Redesigning a helical minibinder against an AlpA family phage regulatory protein

The target was an AlpA family phage regulatory protein from Bacteria, a family of small proteins generally thought to bind DNA and control transcription. The binder was a 94-residue minibinder made of four helices joined by loops. Structures and outcomes alike were computed, not measured: every verdict on binding below is a prediction read from a modelled interface.

Target sequence: MFNNTQQGANMLQTILRLPAVKSESGYSRSTIYLRITQGLWPKPVSLGTRAVGWPAHEVGALNAARIAGKTDEEIRALVAKLEAARKAAI

Starting binder sequence: MEKKFSEEANIELDMLFFLGIERLGDEKLLEEFKKAIDEIGDKGSEEDYKEAVLKFLKIFFKKAKKDKELIEEFLKFIKENYPEEFYEKVKKLA

Folding the sequences together gives this model.
Amino acid sequence: MFNNTQQGANMLQTILRLPAVKSESGYSRSTIYLRITQGLWPKPVSLGTRAVGWPAHEVGALNAARIAGKTDEEIRALVAKLEAARKAAI
Amino acid sequence: MEKKFSEEANIELDMLFFLGIERLGDEKLLEEFKKAIDEIGDKGSEEDYKEAVLKFLKIFFKKAKKDKELIEEFLKFIKENYPEEFYEKVKKLA
């Protein structure tokens, strides 16, 4: 049993690997990668040794946007904002 | 750093396929690619991905036959990012 302290805290962030992203988003692998090329999903972050993942809060934000019925244009703006915020994180 | 079937390289190759398929404008090819990649699943091995890519590349290169620059772009990417043995197999499909 894992203790999961994911409450969106800026000081602790979980990185989700592809299997978890598929489960949390409901998207297939091919859909996630297609959406990345369309600007509708954030590019993954490198985990070293050529492994990648996505911050869990980004997956959550995109799920929320989809549930709210946001347009593709609104989602592209959200993706850009999420990716830009990665550089501001300390 | 070392050429291998890494998650980073495989993701970049998948995206190159999507961009190439878009350039060809072939919706049926897009569906074939999505099916091929999704059938690997979460438990897929490196060999499963390798086999799926080789199978799809044969179809893809036939569809891209008139676009030599697109084919060369794939060959260059694979040569630079994957083991030589795999590149040699791909080169034979071109």
């Amino acid at each position: 049993m894992f203790n999961n302290t994911q409450q969106g805290a800026n000081m602790l962030q979980t990185i989700l690997r592809l299997p978890a992203v598929k489960s949390e988003s409901g998207y297939s692998r091919s859909t996630i990668y297609l959406r990345i090329t369309q600007g509708l999903w954030p590019k993954p972050v490198s985990l070293g040794t050529r492994a990648v993942g996505w911050p869990a809060h980004e997956v959550g934000a995109l799920n929320a946007a989809r549930i709210a019925g946001k347009t593709d244009e609104e989602i592209r703006a959200l993706v850009a904002k999420l990716e830009a915020a990665r550089k501001a994180a300390i | 750093m070392e050429k291998k079937f890494s998650e980073e390289a495989n993701i970049e190759l998948d995206m190159l396929f999507f961009l190439g398929i878009e350039r060809l404008g072939d919706e049926k090819l897009l569906e074939e690619f999505k099916k091929a990649i999704d059938e690997i699943g979460d438990k897929g091995s490196e060999e499963d991905y390798k086999e799926a890519v080789l199978k799809f590349l044969k179809i893809f290169f036939k569809k891209a036959k008139k676009d030599k620059e697109l084919i060369e772009e794939f060959l260059k990417f694979i040569k630079e990012n994957y083991p030589e043995e795999f590149y040699e197999k791909v080169k034979k499909l071109a």

The starting design had no dependable position on the target. The model built a complex, but not one in which any binder residue could be trusted to touch a particular target residue. It was the first incumbent, the design each new variant had to beat.

The first variant carried Glu7Lys + Met15Phe, both on the binder's first helix. Predicted affinity decreased, and the starting design remained the incumbent. One mutation turned an acidic side chain basic, and the other swapped a flexible hydrophobic side chain for an aromatic one. Neither residue had a reliable partner on the target before or after, so the contacts don't explain the result.

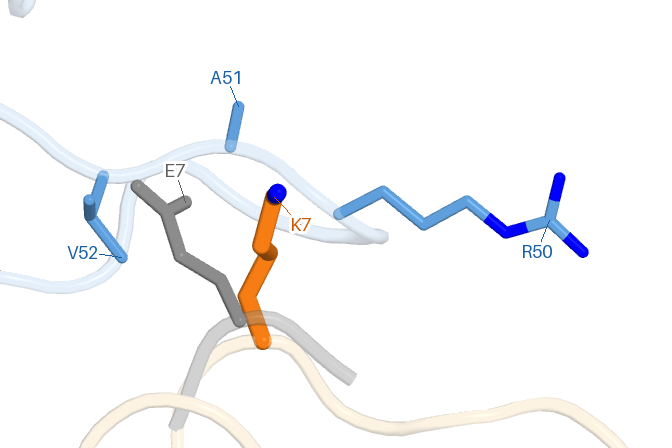
Close-up of Glu7Lys, with the old binder laid onto the new pose: old side chain gray, new one orange, and target residues Arg50, Ala51 and Val52 blue. In every panel, a dashed line is a polar contact in that particular model; the discussion ignores those that don't recur across predictions.

Next came Phe18Ser + Ile37Leu, on the binder's first and second helices. This variant was predicted to bind more weakly than the incumbent, which was kept. Phe18Ser replaced a large aromatic ring with a small polar group, while Ile37Leu only reshaped a hydrophobic side chain. The binder still had no trustworthy placement, so no contact could be blamed.

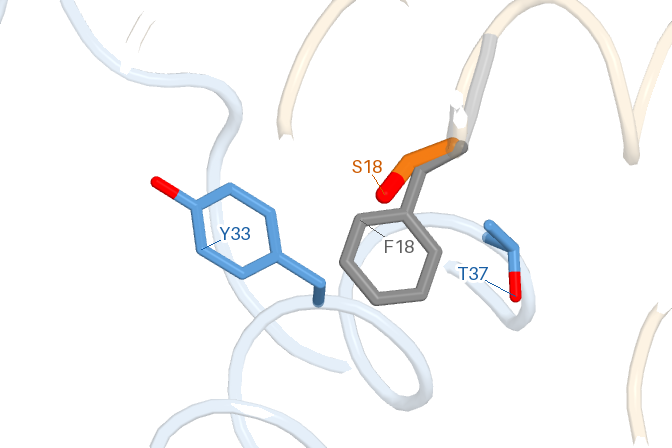
Close-up of Phe18Ser, with the old binder laid onto the new pose and target residues Tyr33 and Thr37 drawn.

Ala9Glu + Leu19Lys + Leu30Gln followed, the first two on helix 1 and the third on helix 2. The trio was predicted to stabilize the complex, and it became the new incumbent. The binder now had a position that could be read. Glu9 lay against the target's Arg50 and formed a salt bridge with it, Gln30 rested on the target's Leu34, and Lys19 grazed Thr37. Opposite charges probably helped at Arg50, but the three mutations were not tested apart.

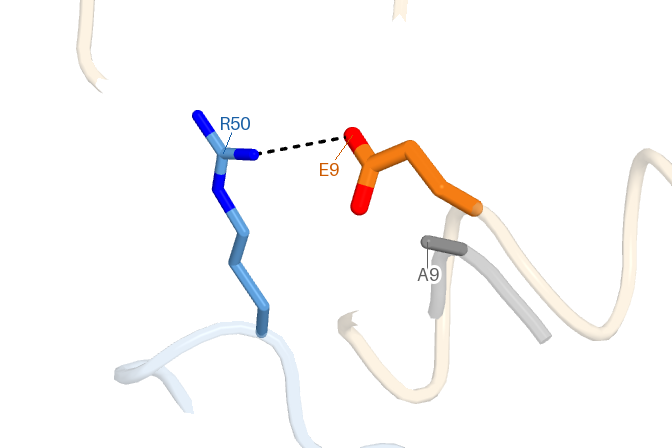
Close-up of Ala9Glu with target residue Arg50.

The next variant combined Glu7Gln + Met15Ala on helix 1 with Gly41Ser in a loop. Predicted binding was weaker, and the incumbent stood. In the incumbent, Glu7 made a salt bridge with the target's Arg17, hydrogen-bonded to the backbone of Val52, and lay against Ala51 and Val52. Met15 covered Ile36 and Thr37, whereas Gly41 had no lasting contact. With all three changed, the reliable placement was gone. Glutamine has no charge to pair with Arg17 and alanine offers little surface, so either loss may have contributed.

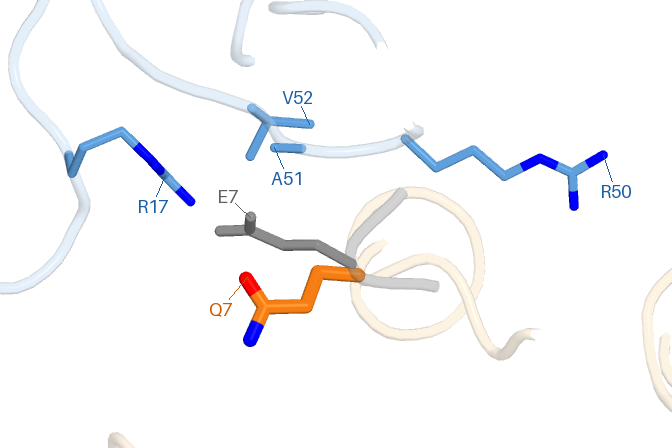
Close-up of Glu7Gln, with the variant laid onto the incumbent's pose and target residues Arg17, Arg50, Ala51 and Val52 drawn.

Glu32Ile + Leu57Ser + Phe74Ile came next, one each on helices 2, 3 and 4. Predicted affinity increased, and these mutations were carried forward. None of the three positions had a lasting contact with the target, before or after. The gain therefore can't be traced to a new interaction at the mutated residues, and the contacts leave it unexplained.

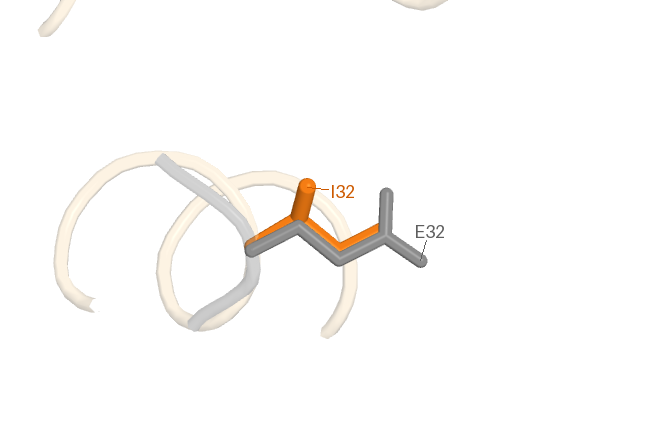
Close-up of Glu32Ile, with no target residue close enough to be drawn.

A variant with Met1Glu + Met15Val + Leu16Lys then altered the binder's first residue and two neighbors on helix 1. It was predicted to destabilize the complex, so the incumbent was retained. Met1 had lain against the target's Arg50, and Glu1 did not, despite its opposite charge. Val15 kept Thr37 but lost Ile36, while position 16 touched nothing before or after. Phe18 picked up Thr37 in exchange. The shorter side chain at 15 may explain the lost contact there, though not necessarily the whole decline.

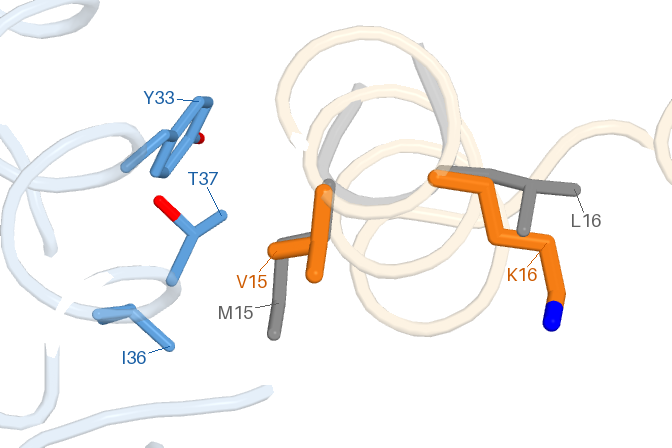
Close-up of Met15Val and Leu16Lys with target residues Tyr33, Ile36 and Thr37.

Phe33Leu + Ala36Met, both on helix 2, were tried together. Predicted binding was stronger, and the pair entered the incumbent. Neither residue had a lasting contact with the target in either design. Nearby, however, Phe18 gained Thr37 and Ile37 gained Arg29 and Tyr33, while the binder's Asp42 gave up Pro19. The pair may have acted indirectly through those neighbors, but the model doesn't show how.

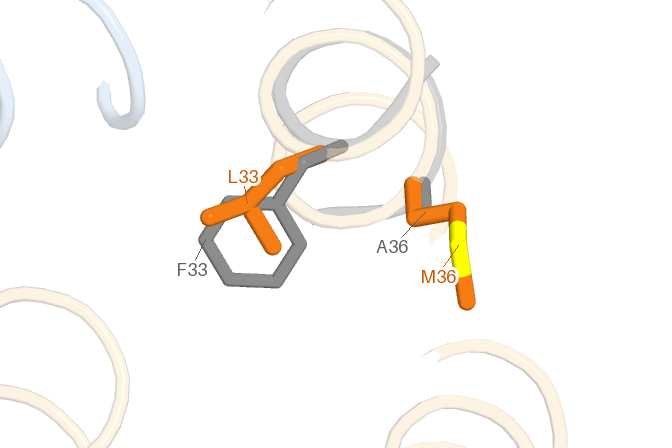
Close-up of Phe33Leu and Ala36Met, with no target residue close enough to be drawn.

Met1Gln + Ile37Val + Asp38Asn changed the binder's first residue and two adjacent positions on helix 2. Predicted affinity fell sharply, leaving the incumbent in place. Gln1 lost Met1's contact with Arg50. Val37 still reached Arg29, Ser30 and Tyr33. Asn38 kept its hydrogen bonds to Ser30, including one to that residue's backbone, but lost the one to Ser28 and no longer lay snugly against Ser30. Phe18 also lost Thr37, while the backbone of Gly41 gained a hydrogen bond to Arg29. Losing aspartate's negative charge may have hurt beside a basic stretch of the target, but the blame can't be divided.

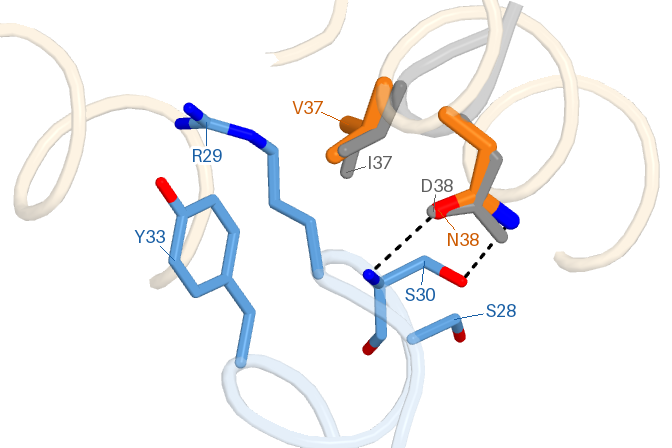
Close-up of Ile37Val and Asp38Asn with target residues Ser28, Arg29, Ser30 and Tyr33.

Glu8Asp on helix 1 was paired with Gln30Glu on helix 2. The variant was predicted to bind less strongly, and the incumbent was unchanged. Asp8 kept its backbone-to-backbone hydrogen bond with Arg50 and its contact with that residue, but lost Val52. Aspartate is one carbon shorter than glutamate, which may account for that loss. Glu30 still lay on Leu34, where a charge would be expected to gain little from a hydrophobic partner. The backbone of Glu7 gained a hydrogen bond with that of Arg50, but this did not rescue the prediction.

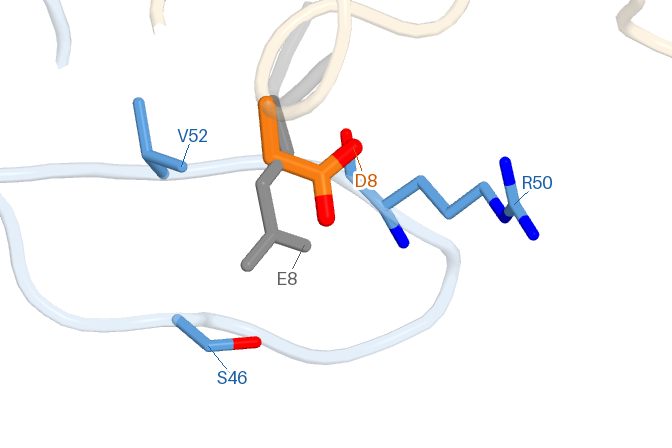
Close-up of Glu8Asp with target residues Ser46, Arg50 and Val52.

Asp14Ser + Met15Val placed two neighboring changes on helix 1. This variant was predicted to stabilize the complex, and it took over as the incumbent. Ser14 kept Asp14's contact with Tyr33, and Val15 kept both Ile36 and Thr37. Close by, the backbone hydrogen bond with Arg50 passed from Glu8 to Glu7, and Glu8 moved off Arg50. Since the mutated residues held the same partners, the contacts don't clearly account for the gain. Valine at 15 had appeared in a weaker variant earlier, so its effect seems to depend on its companions.

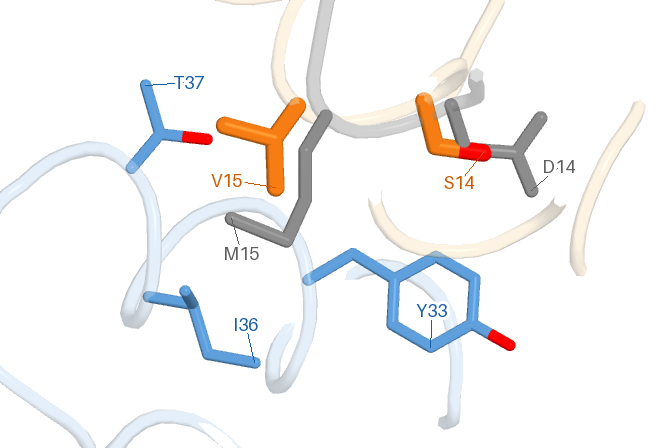
Close-up of Asp14Ser and Met15Val with target residues Tyr33, Ile36 and Thr37.

Glu8Asn + Phe18Ser, again on helix 1, made up the following variant. Predicted binding was far weaker, and the incumbent was kept. Asn8 still lay against Val52, as Glu8 had. Phe18 had covered Tyr33, Leu34 and Thr37, whereas Ser18 kept only Thr37. Losing a large aromatic surface is a likely contributor, although the loss of charge at position 8 came with it.

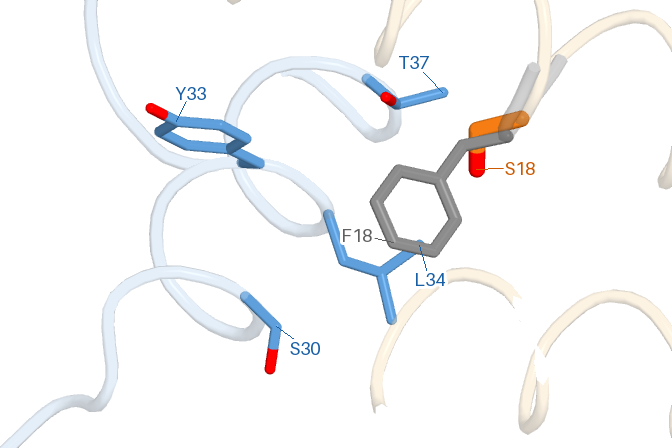
Close-up of Phe18Ser with target residues Ser30, Tyr33, Leu34 and Thr37.

Lys19Phe + Glu22Gln came next, both further along helix 1. The complex was predicted to be strongly destabilized, so neither mutation was carried forward. Lys19 had rested on Thr37 and Glu22 had just reached Gln38. Both contacts vanished as the whole binder shifted on the target, and Lys4 came away from Arg50. A bulky aromatic may not suit position 19, but the shift can't be assigned to either mutation.

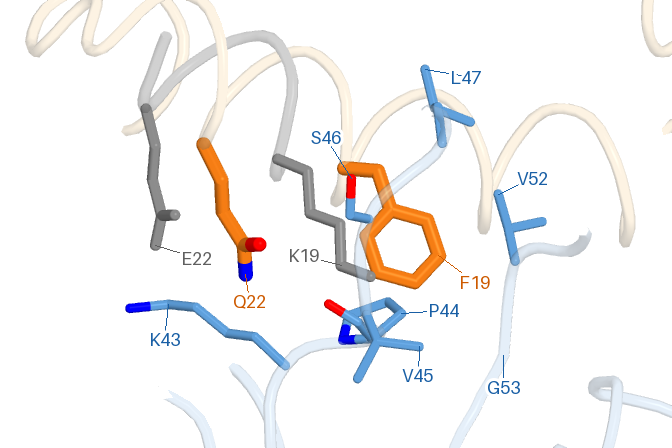
Close-up of Lys19Phe and Glu22Gln, with the old binder laid onto the new pose and target residues Lys43, Pro44, Val45, Ser46, Leu47, Val52 and Gly53 drawn.

Ile11Leu on helix 1, Ile32Glu on helix 2 and Gly41Val in a loop were then combined. Predicted affinity was essentially unchanged, and the incumbent stayed. Leu11 kept Tyr33 and added Ile36, Pro44 and Trp54. Val41 lay against Arg29, which Gly41 had only brushed, and Asp38 gained a hydrogen bond to the backbone of Arg29. Position 32 remained without a contact. The added contacts brought no predicted benefit, and nothing in the model says why.

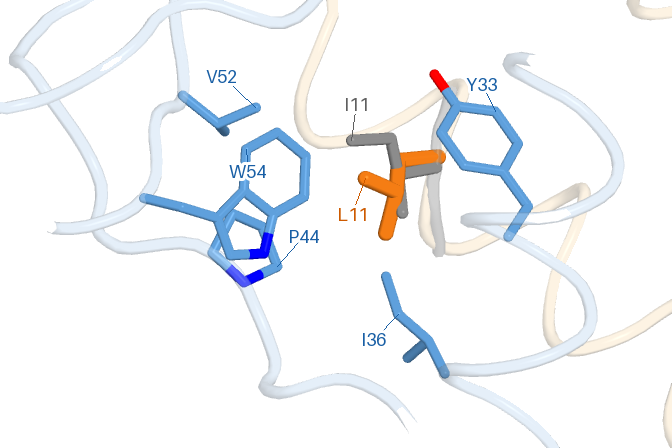
Close-up of Ile11Leu with target residues Tyr33, Ile36, Pro44, Val52 and Trp54.

Glu7Arg on helix 1 joined Ile37Trp + Asp38Gln on helix 2. Predicted affinity dropped steeply, and the incumbent held. Before the change, Glu7 paired with Arg17 and bonded to the backbone of Val52, Ile37 nestled among Arg29, Ser30 and Tyr33, and Asp38 held Ser30. None of this survived in a form that could be trusted. Arginine at 7 would probably repel Arg17, but the other two changes may have mattered as much.

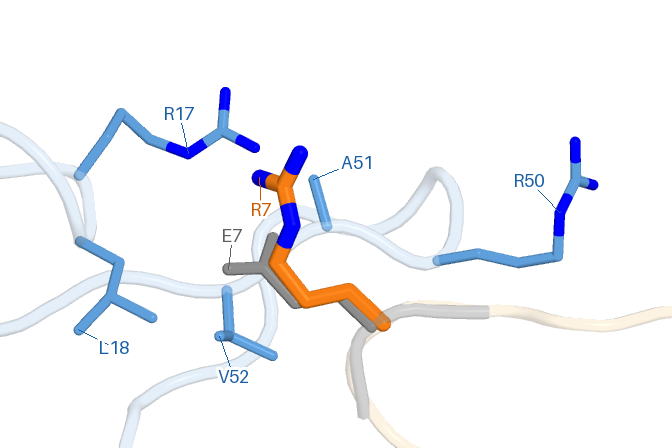
Close-up of Glu7Arg, with the variant laid onto the incumbent's pose and target residues Arg17, Leu18, Arg50, Ala51 and Val52 drawn.

Glu22Ala + Gln30Trp altered helices 1 and 2. Predicted binding was weaker, and the incumbent remained. Ala22 lost the slight touch on Gln38. Trp30 still sat on Leu34, so its much larger ring gained no new partner. Asp38 added a hydrogen bond to the backbone of Arg29. These small differences don't settle which mutation was responsible.

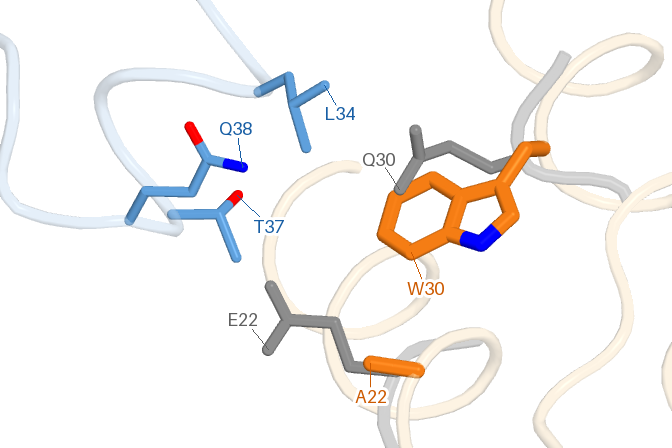
Close-up of Glu22Ala and Gln30Trp with target residues Leu34, Thr37 and Gln38.

Ser6Ala, in the loop before helix 1, was combined with Glu8Asp + Lys19Ile on that helix. The variant was predicted to bind much more weakly, and the incumbent was retained. All three residues kept only a faint version of their old contacts: position 6 with Arg50, position 8 with Val52 and position 19 with Thr37. Shorter side chains at 8 and 19 may have contributed to this loosening.

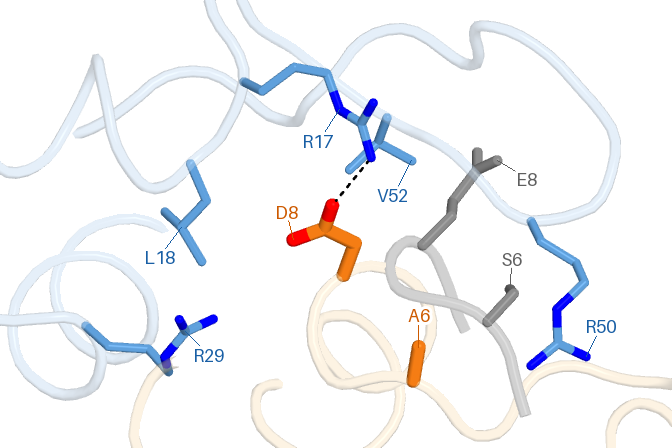
Close-up of Ser6Ala and Glu8Asp, with the old binder laid onto the new pose and target residues Arg17, Leu18, Arg29, Arg50 and Val52 drawn.

Ile11Arg on helix 1 and Asp38Asn on helix 2 were tested together. They were predicted to destabilize the complex severely, and the incumbent was unchanged. Ile11 had lain against Tyr33 and Asp38 had held Ser30, yet the variant had no dependable placement. A positive charge where a hydrophobic side chain had been, close to a basic target, is a plausible cause, but Asp38Asn can't be excluded.

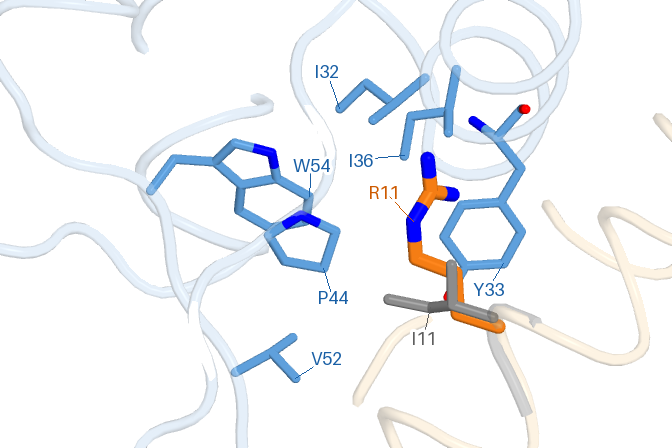
Close-up of Ile11Arg, with the variant laid onto the incumbent's pose and target residues Ile32, Tyr33, Ile36, Pro44, Val52 and Trp54 drawn.

Ile37Leu on helix 2 was combined with Asp42Glu in the loop that follows. Predicted affinity was about the same, so the incumbent was not replaced. Leu37 kept Ser30 and Tyr33 but lost Arg29. Asp42 had formed salt bridges with Lys22 and Arg29, whereas Glu42 only skimmed them and Pro19. In return, Ile11 reached Trp54, and Asp38 and the backbone of Gly41 each gained a hydrogen bond to Arg29. These gains may have offset the losses.

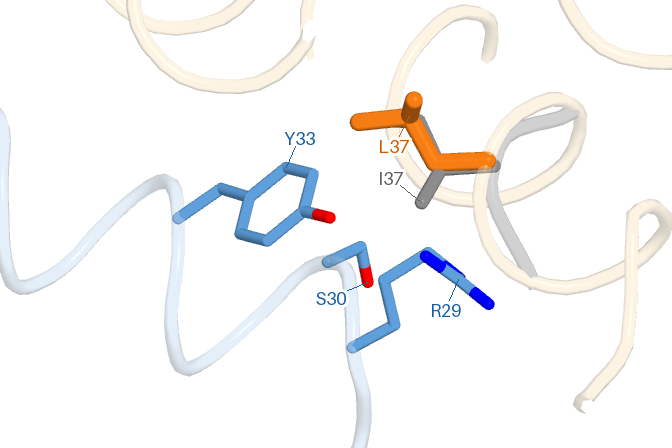
Close-up of Ile37Leu with target residues Arg29, Ser30 and Tyr33.

The best design overall was therefore the incumbent set by Asp14Ser + Met15Val, which also carried Ala9Glu, Leu19Lys, Leu30Gln, Glu32Ile, Leu57Ser, Phe74Ile, Phe33Leu and Ala36Met. Its predicted affinity was far higher than the starting design's, and its modelled position on the target was clear.

Best binder sequence: MEKKFSEEENIELSVLFFKGIERLGDEKLQEILKKMIDEIGDKGSEEDYKEAVLKFSKIFFKKAKKDKELIEEILKFIKENYPEEFYEKVKKLA

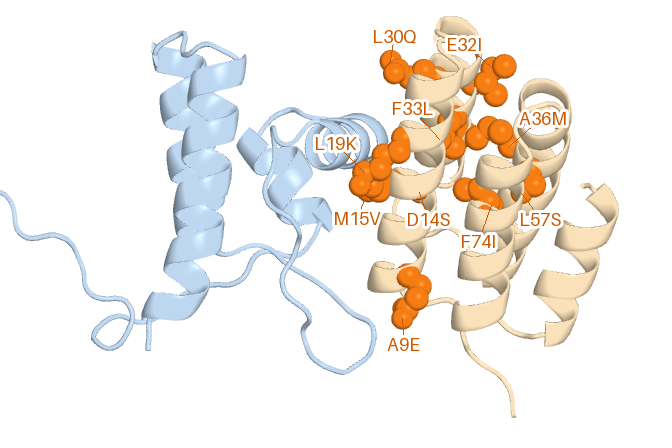
The whole final complex, with the target pale blue, the binder pale orange, and the side chains that differ from the start shown as orange spheres.

What this target appears to want is a binder whose first two helices cover its Tyr33, Leu34, Ile36 and Thr37 while acidic side chains meet the basic residues around them. Every variant changed more than one residue, so these lessons describe what the predictions favor, not proven single effects.

At position 7, the predictions favor glutamate, which pairs with Arg17 and bonds to the backbone of Val52; lysine, glutamine and arginine all appeared in weaker variants. Glutamate is also the safer choice at 8, beside Val52. Aspartate at 38, holding Ser30, is worth keeping, since every variant with asparagine or glutamine there was much weaker. Aspartate at 42 pairs with Lys22 and Arg29, though glutamate was tolerated alongside Ile37Leu.

The hydrophobic positions are 11, 15, 18 and 37. Phenylalanine at 18 covers Tyr33, Leu34 and Thr37, and both variants with serine there were weaker. Isoleucine suits 11, where leucine was tolerated in combination and arginine accompanied a severe loss. Valine at 15 can cover Ile36 and Thr37, but its record was mixed. At 37, isoleucine is the best supported; leucine had mixed results, and tryptophan accompanied a steep loss.

Lysine at 19 and glutamine at 30 came in with an improvement, and none of the replacements tried at either position did better. What to avoid, then, is positive charge at 7 or 11, loss of the aromatic ring at 18, and loss of the acid at 38. More contacts alone are no guarantee, and some predicted gains came from residues that never touched the target.